This tutorial starts from a minibinder of 85 residues aimed at excinuclease ABC subunit C from bacteria, a protein of the nucleotide excision repair pathway. The target sequence may be a single domain of the full protein.

Target sequence: MFYTYIIYSESTDSYYTGYTSVGVESRVAKHNKGGNRSTKSGIPWQVVYCKSLRSKTEAIKWENFIKDQKSRQFIEKLINSEENECDIAQQ

Starting design: EPLSAEEFERRFEELLRRLREAEDPEEFMDTLFDTIDLLSEFGREARGDGALERIYREASERFVDAIEAAQERLRERRRRRQQQQ

Computed backbone of the complex, before any changes:
């Protein structure tokens, strides 16, 4: 399975978008251990969006599209959408 | 061949219509990625050109709104199926 995910940092009030083929919890644990230079300053991170995709190519395309929008509003719409597979309240 | 703004807009309107009319998740996802591919292609052509960048940004905003509307329709269909079980 291939996933596009978004994580949130309360300490920096920021989002990070990524993809993974191994599992969202495992990938986020790596972020929280400082294994990614781009997210190190925002530890700890919490998963707020997860979407399974049919292929690695689709997960990467979705990740890139989300990043290209440069839109916090769009990210927040995704978090609150029914297609979000994380157990996150839409409220 | 470079993608003209006119050809982009024609193809984008057709994809947006298909997205809004999608009746199942597979059709929605196929159309979603076709649209992402078109936007990515045009976005590369628009970089550094203010007029083209405005066209790209406006199209992206319409696409985002269409995604949300299509997802609401598919959500209601999914809810109805769950209530039948």
């Amino acid at each position: 399975m291939f996933y596009t995910y978004i994580i949130y940092s309360e300490s920096t009030d920021s989002y990070y978008t990524g993809y993974t083929s191994v599992g969202v919890e495992s990938r986020v644990a790596k972020h929280n251990k400082g294994g990614n230079r781009s997210t190190k300053s925002g530890i700890p991170w919490q998963v707020v969006y997860c979407k399974s995709l049919r292929s690695k190519t689709e997960a990467i395309k979705w990740e890139n599209f989300i990043k290209d929008q440069k839109s916090r509003q769009f990210i927040e719409k995704l978090i609150n959408s029914e297609e979000n597979e994380c157990d996150i309240a839409q409220q | 061949e470079p993608l003209s703004a006119e050809e982009f807009e024609r193809r984008f309107e057709e994809l947006l219509r298909r997205l809004r009319e999608a009746e199942d998740p597979e059709e929605f996802m196929d159309t979603l990625f076709d649209t992402i591919d078109l936007l990515s292609e045009f976005g590369r052509e628009a970089r550094g050109d203010g007029a083209l960048e405005r066209i790209y940004r406006e199209a992206s905003e319409r696409f985002v709104d269409a995604i949300e509307a299509a997802q609401e329709r598919l959500r209601e269909r999914r809810r109805r199926r769950q209530q039948q079980q």

How the starting design sits on the target is unclear: the model gives no placement that can be trusted, so no contact can be assigned to any of its side chains. It serves as the first template, the design each new mutant is built on and compared with. A mutant that ranks better becomes the next template; otherwise the template stays. Both the structures and the binding outcomes described here are computed predictions, and nothing has been measured in a laboratory.

### Mutant 1: E26Y

This change swaps the binder's Glu26, on helix 2, for tyrosine, trading a negative charge for a large aromatic ring. The mutant ranks worse, and the template stays as it is. Neither residue has a reliable position against the target, so the contacts cannot say why.

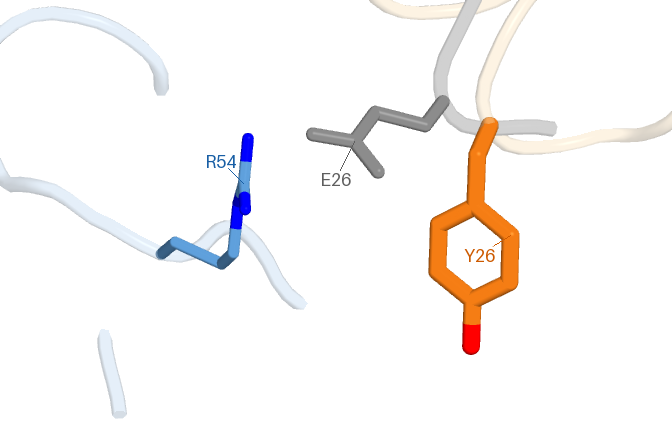
Close-up of E26Y, with the old side chain in gray, the new one in orange and the target's Arg54 in blue. Here and below, any dashes link polar atoms that lie close in one sampled model; a bond that most other predictions lack is treated as absent in the text.

### Mutant 2: R75K

On helix 3 of the binder, Arg75 becomes lysine. Predicted binding is about the same, and the change is not carried forward. Without a trustworthy pose there are no contacts to compare, but both side chains are long and positively charged, which may be why so little shifts.

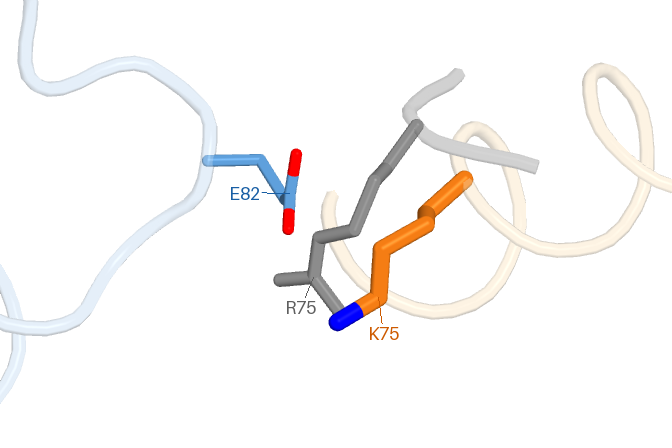
Close-up of R75K, drawn with the target's Glu82.

### Mutant 3: L32Y

Here the binder's Leu32, on helix 2, gives way to tyrosine, which is larger, aromatic and carries a polar hydroxyl group. The change is predicted to impair binding, so the template keeps Leu32. The pose is still too uncertain to show what either side chain meets, and the reason stays open.

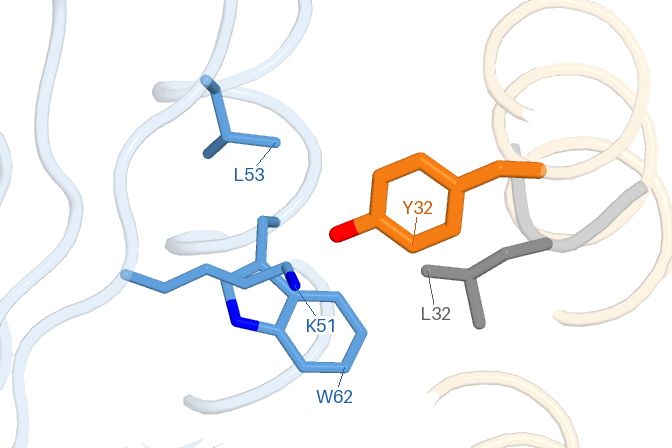
Close-up of L32Y, drawn with the target's Lys51, Leu53 and Trp62.

### Mutant 4: R57Y

The binder's Arg57, on helix 3, is replaced by tyrosine: a positive charge goes and an aromatic ring arrives. Predicted affinity rises by a large margin, and this mutant becomes the template. Arg57 had no dependable contact, whereas Tyr57 rests against the target's Gln69, a helix residue. A plausible reading is that an uncharged ring suits this spot better than a charged chain. From this template onward, contacts can be read.

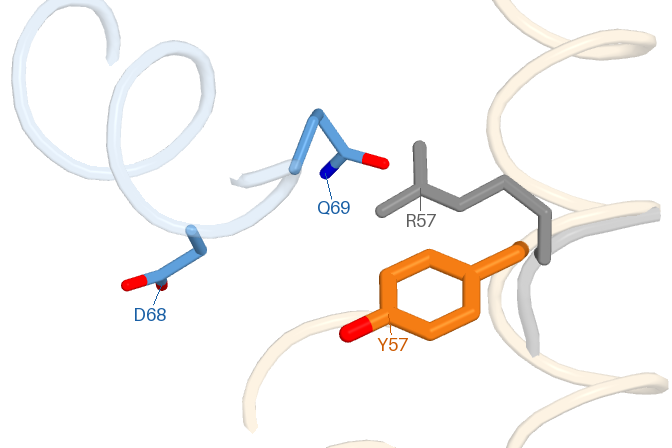
Close-up of R57Y, with the old binder laid onto the new pose, beside the target's Asp68 and Gln69.

### Mutant 5: L32F

Position 32 on the binder's helix 2 is changed again, this time from leucine to phenylalanine. The mutant ranks far worse, and Leu32 stays in the template. Leu32 lies against the target's Trp62; Phe32 keeps that contact and also reaches Lys51, on a target strand. Elsewhere, the binder's Ile67 lets go of Trp62. The added contact gives no hint of so large a drop, and the contacts leave it unexplained.

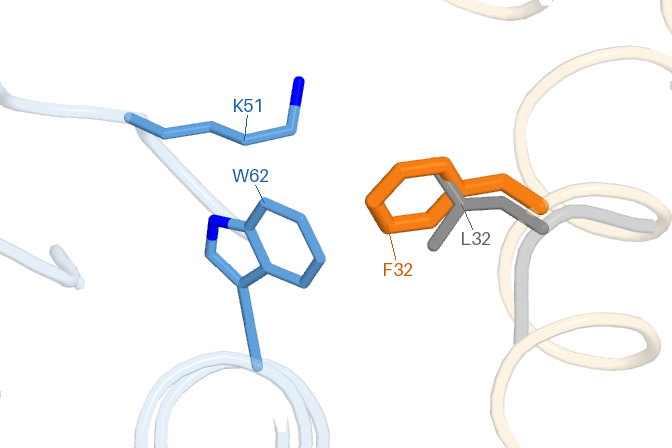
Close-up of L32F, drawn with the target's Lys51 and Trp62.

### Mutant 6: F33M

One position along helix 2, the binder's Phe33 becomes methionine, which is nonpolar and flexible but not aromatic. This mutant ranks better and is the new template. Phe33 touches the target's Leu53, Glu58, Lys61 and Trp62, while Met33 keeps only Glu58. Away from the change, the binder's Glu68 picks up a hydrogen bond to the backbone of the target's Glu82. That bond may help, but the shorter list of contacts at position 33 does not itself account for the gain.

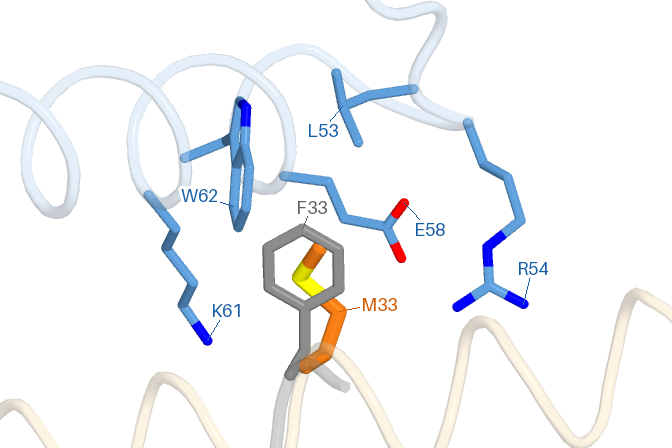
Close-up of F33M, drawn with the target's Leu53, Arg54, Glu58, Lys61 and Trp62.

### Mutant 7: L39A

Leu39, also on the binder's helix 2, is cut back to alanine. Predicted binding is far weaker, and the template is unchanged. Leu39 sits against the target's Phe65, and Ala39 only grazes it. The binder's Ser60 loses its hold on Phe65 too, while Arg75 gains a salt bridge with Glu82. The likely reason is size: alanine is too small to cover the greasy Phe65 as leucine does.

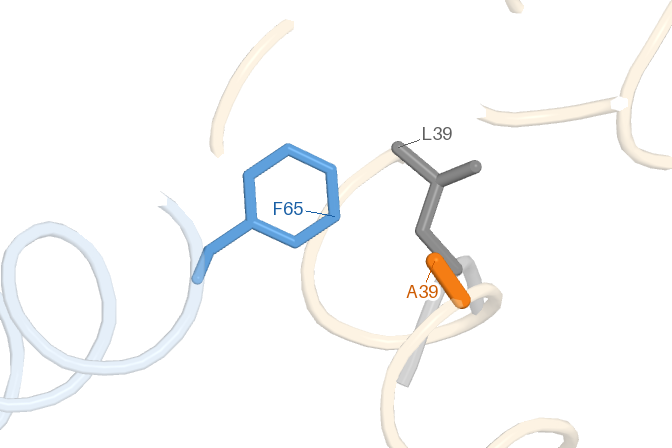
Close-up of L39A, drawn with the target's Phe65.

### Mutant 8: F63E

This change puts glutamate in place of the binder's Phe63, on helix 3. The mutant ranks far lower, so Phe63 remains in the template. Phe63 lies against two aromatic residues of the target, Trp62 and Phe65. With Glu63 the model no longer finds a dependable placement. A negative charge is probably a poor partner for that aromatic pair.

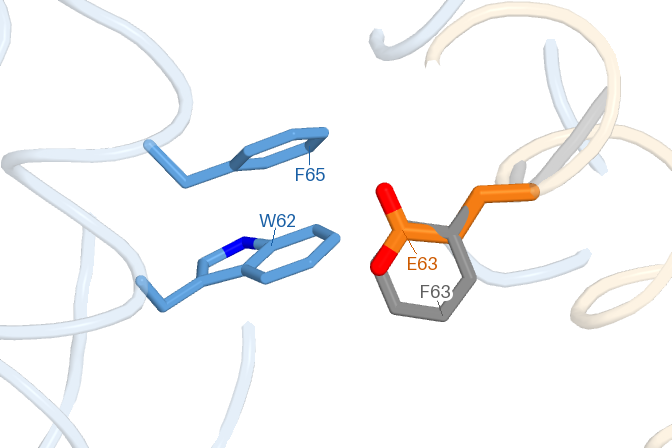
Close-up of F63E, with the mutant laid onto the earlier design's pose, beside the target's Trp62 and Phe65.

### Mutant 9: L32F, I36V and E68S

Three changes arrive together: leucine to phenylalanine at 32 and isoleucine to valine at 36, both on the binder's helix 2, and glutamate to serine at 68 on helix 3. Together they are predicted to improve binding, and all three enter the template. Phe32 touches Lys51 as well as Trp62, Val36 touches Lys61 as well as Trp62, and Ser68 keeps the hydrogen bond to Glu82's backbone. Tyr56 now meets Phe65 and Arg75 pairs with Glu82, though Ile67 leaves Trp62. Losing Glu68's negative charge beside the like-charged Glu82 may help, but no single change can be given the credit.

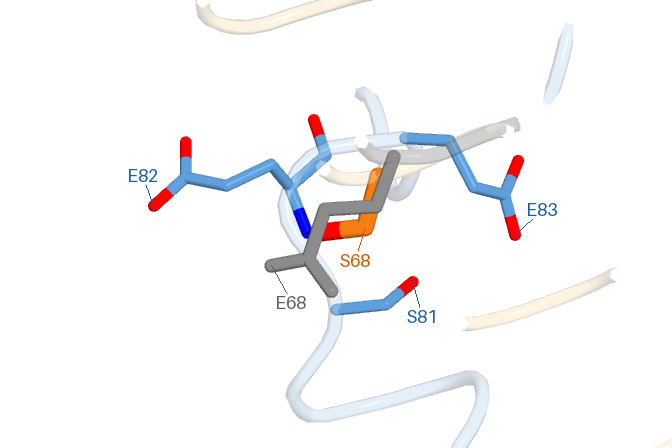
Close-up of E68S, drawn with the target's Ser81, Glu82 and Glu83.

### Mutant 10: E26S, L39M and F63S

This mutant turns Glu26 into serine and Leu39 into methionine on the binder's helix 2, and Phe63 into serine on helix 3. Predicted affinity falls steeply, and none of the three is kept. Glu26 forms a salt bridge with the target's Arg54 that uncharged Ser26 cannot make. Met39 still covers Phe65, but Ser63 loses Trp62 and only brushes Phe65. Tyr56, Tyr57 and Ser60 also lose contacts, while Val36 gains Phe65. Swapping a large ring for a small polar group at 63 is a likely contributor, though the three shares cannot be separated.

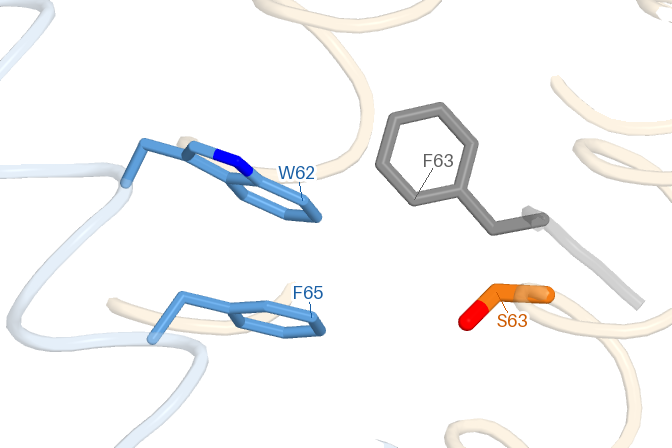
Close-up of F63S, drawn with the target's Trp62 and Phe65.

### Mutant 11: I67L

The binder's Ile67, on helix 3, becomes leucine. The ranking hardly moves, and the template keeps isoleucine. Both side chains touch the target's Glu83, a loop residue. They are alike in size and greasiness, which fits the flat result.

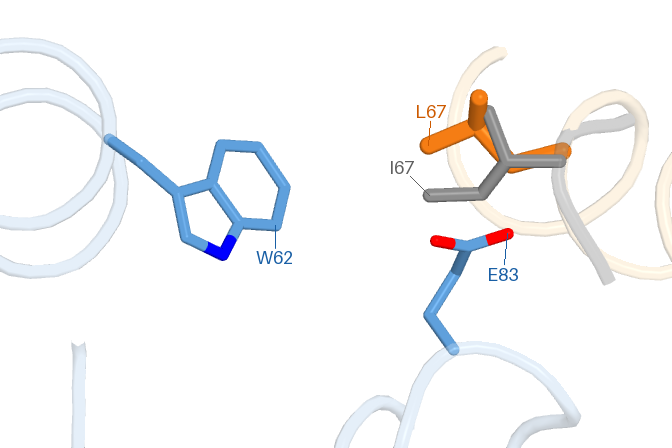
Close-up of I67L, drawn with the target's Trp62 and Glu83.

### Mutant 12: M29L

On helix 2 of the binder, Met29 is exchanged for leucine. The two versions rank about level, and Met29 stays. Either side chain lies along the target's Arg54, and since both are nonpolar and of similar bulk, the model has little to tell them apart.

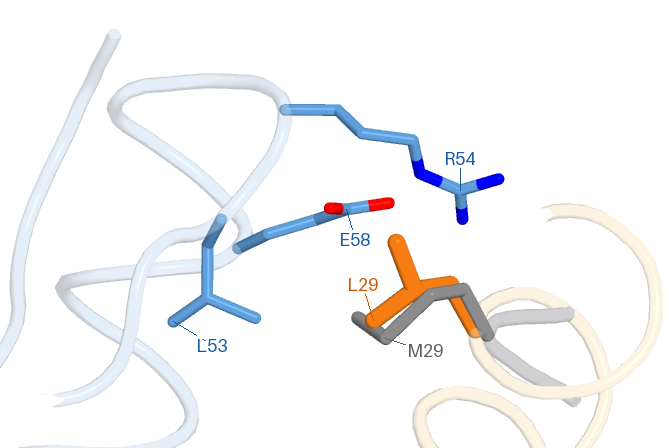
Close-up of M29L, drawn with the target's Leu53, Arg54 and Glu58.

### Mutant 13: I67V

Position 67 is tried once more, now as valine, slightly smaller than isoleucine. Predicted binding is essentially unchanged, and the template stands. Val67 keeps the contact with Glu83, so the lost bulk seems to matter little here.

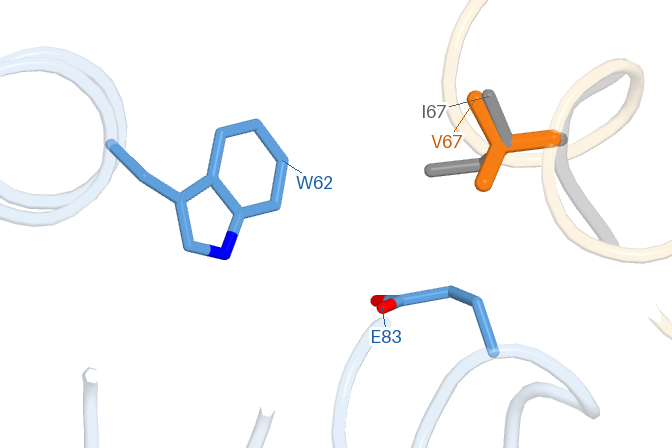
Close-up of I67V, drawn with the target's Trp62 and Glu83.

### Mutant 14: E26D, F32P and Y57I

Three changes are combined: Glu26 to aspartate and Phe32 to proline on the binder's helix 2, and Tyr57 to isoleucine on helix 3. The mutant ranks far worse, and the template is untouched. Asp26 keeps the charge but loses the salt bridge with Arg54, Pro32 has no lasting contact with the target, and Ile57 only skims Gln69. Further off, Tyr56 leaves Phe65, Glu61 loses its salt bridge with Lys77, and Ser68 loses its hydrogen bond to Glu82's backbone; Val36 gains Phe65 and Ile67 gains Trp62. The loss of two aromatic side chains may weigh heavily, but the changes were not tested apart.

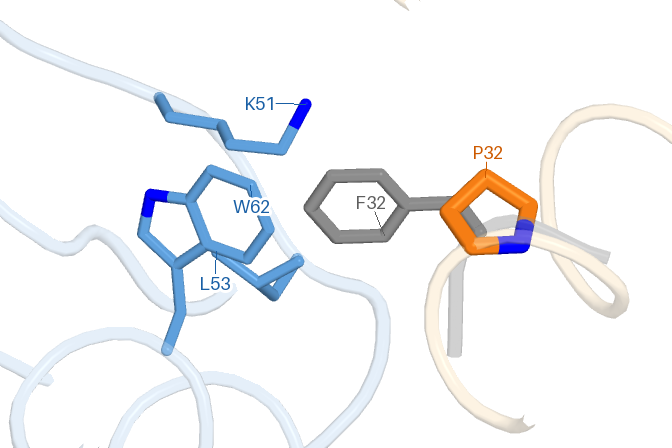
Close-up of F32P, drawn with the target's Lys51, Leu53 and Trp62.

### Mutant 15: S60G

Glycine replaces the binder's Ser60, on helix 3, removing the side chain almost entirely. Predicted binding stays about where it was, and Ser60 is retained. Ser60 touches Phe65 and hydrogen-bonds to Gln69; Gly60 does little more than come near them, and Phe63 also loses Phe65. The contacts would suggest a cost, yet none is predicted, and they do not explain why.

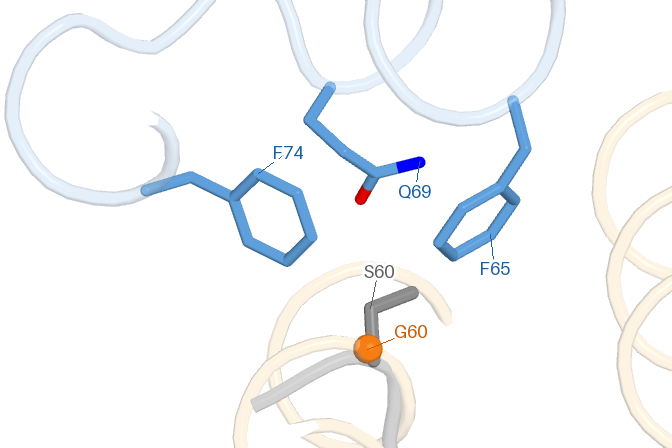
Close-up of S60G, drawn with the target's Phe65, Gln69 and Phe74.

### Mutant 16: D30E, F32L and Y57H

The last set changes Asp30 to glutamate and Phe32 to leucine on the binder's helix 2, and Tyr57 to histidine on helix 3. Together they are predicted to impair binding, and the template holds. Asp30 has a salt bridge with Arg54 that the longer Glu30 does not keep. Leu32 gives up Lys51 but holds Trp62, and His57 still touches Gln69, with a hydrogen bond added. Tyr56 loses Phe65, while Ile67 regains Trp62. The lost charge pairing is one possible cause among several.

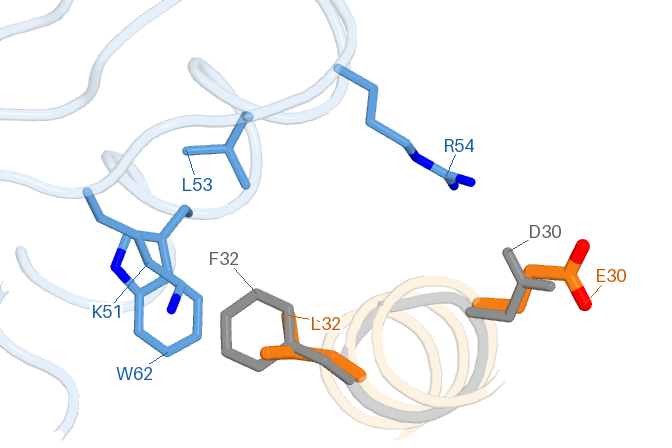
Close-up of F32L and D30E, drawn with the target's Lys51, Leu53, Arg54 and Trp62.

### The best design

The best design is the template set by mutant 9. It differs from the start by L32F, F33M, I36V, R57Y and E68S, ranks far better than the start, and has a confidently modelled interface.

Final design: EPLSAEEFERRFEELLRRLREAEDPEEFMDTFMDTVDLLSEFGREARGDGALERIYYEASERFVDAISAAQERLRERRRRRQQQQ

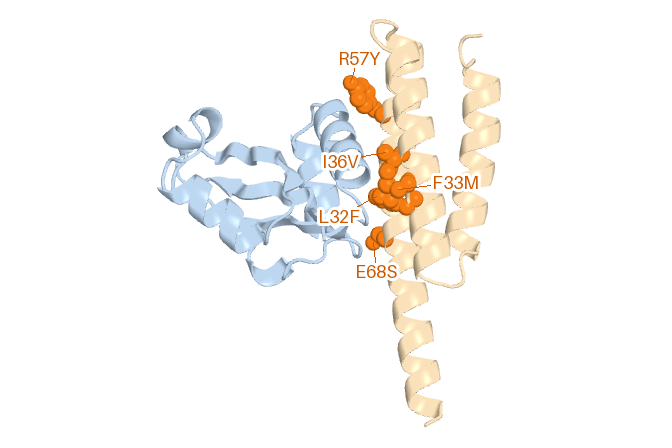
The whole final complex, with the target in pale blue, the binder in pale orange, and the side chains that differ from the start as orange spheres.

### What this target wants from a binder

The predictions favor a greasy center facing the target's Trp62 and Phe65. Binder position 63 calls for a large aromatic: glutamate alone is far worse, and serine fails within a group. Position 39 wants leucine's bulk, since alanine is far worse; methionine appears only in a failed group, so its own effect is unknown.

At position 57, beside Gln69, tyrosine is strongly preferred to arginine. Isoleucine and histidine appear only in groups that rank worse. Methionine is favored over phenylalanine at 33. Position 32 depends on its surroundings: phenylalanine alone is far worse than leucine in one template, yet belongs to the group that improves a later one.

Around the center, charges should be matched. Glu26 and Asp30 pair with Arg54, Asp37 with Lys61, Glu61 and Asp65 with Lys77, and Arg75 with Glu82. Replacements at 26 and 30 lose their pairing, even when the charge is kept, though in those cases other changes came along. Near Glu82, a small polar residue such as Ser68 looks suitable, and added negative charge is best avoided; Glu72 still sits close to it, untested.

Some positions are forgiving. Isoleucine, leucine and valine are interchangeable at 67, as are methionine and leucine at 29, and serine and glycine at 60. Overall, the predictions advise protecting the aromatic and greasy contacts first, then keeping the charge pairs, and avoiding small or charged side chains at the center.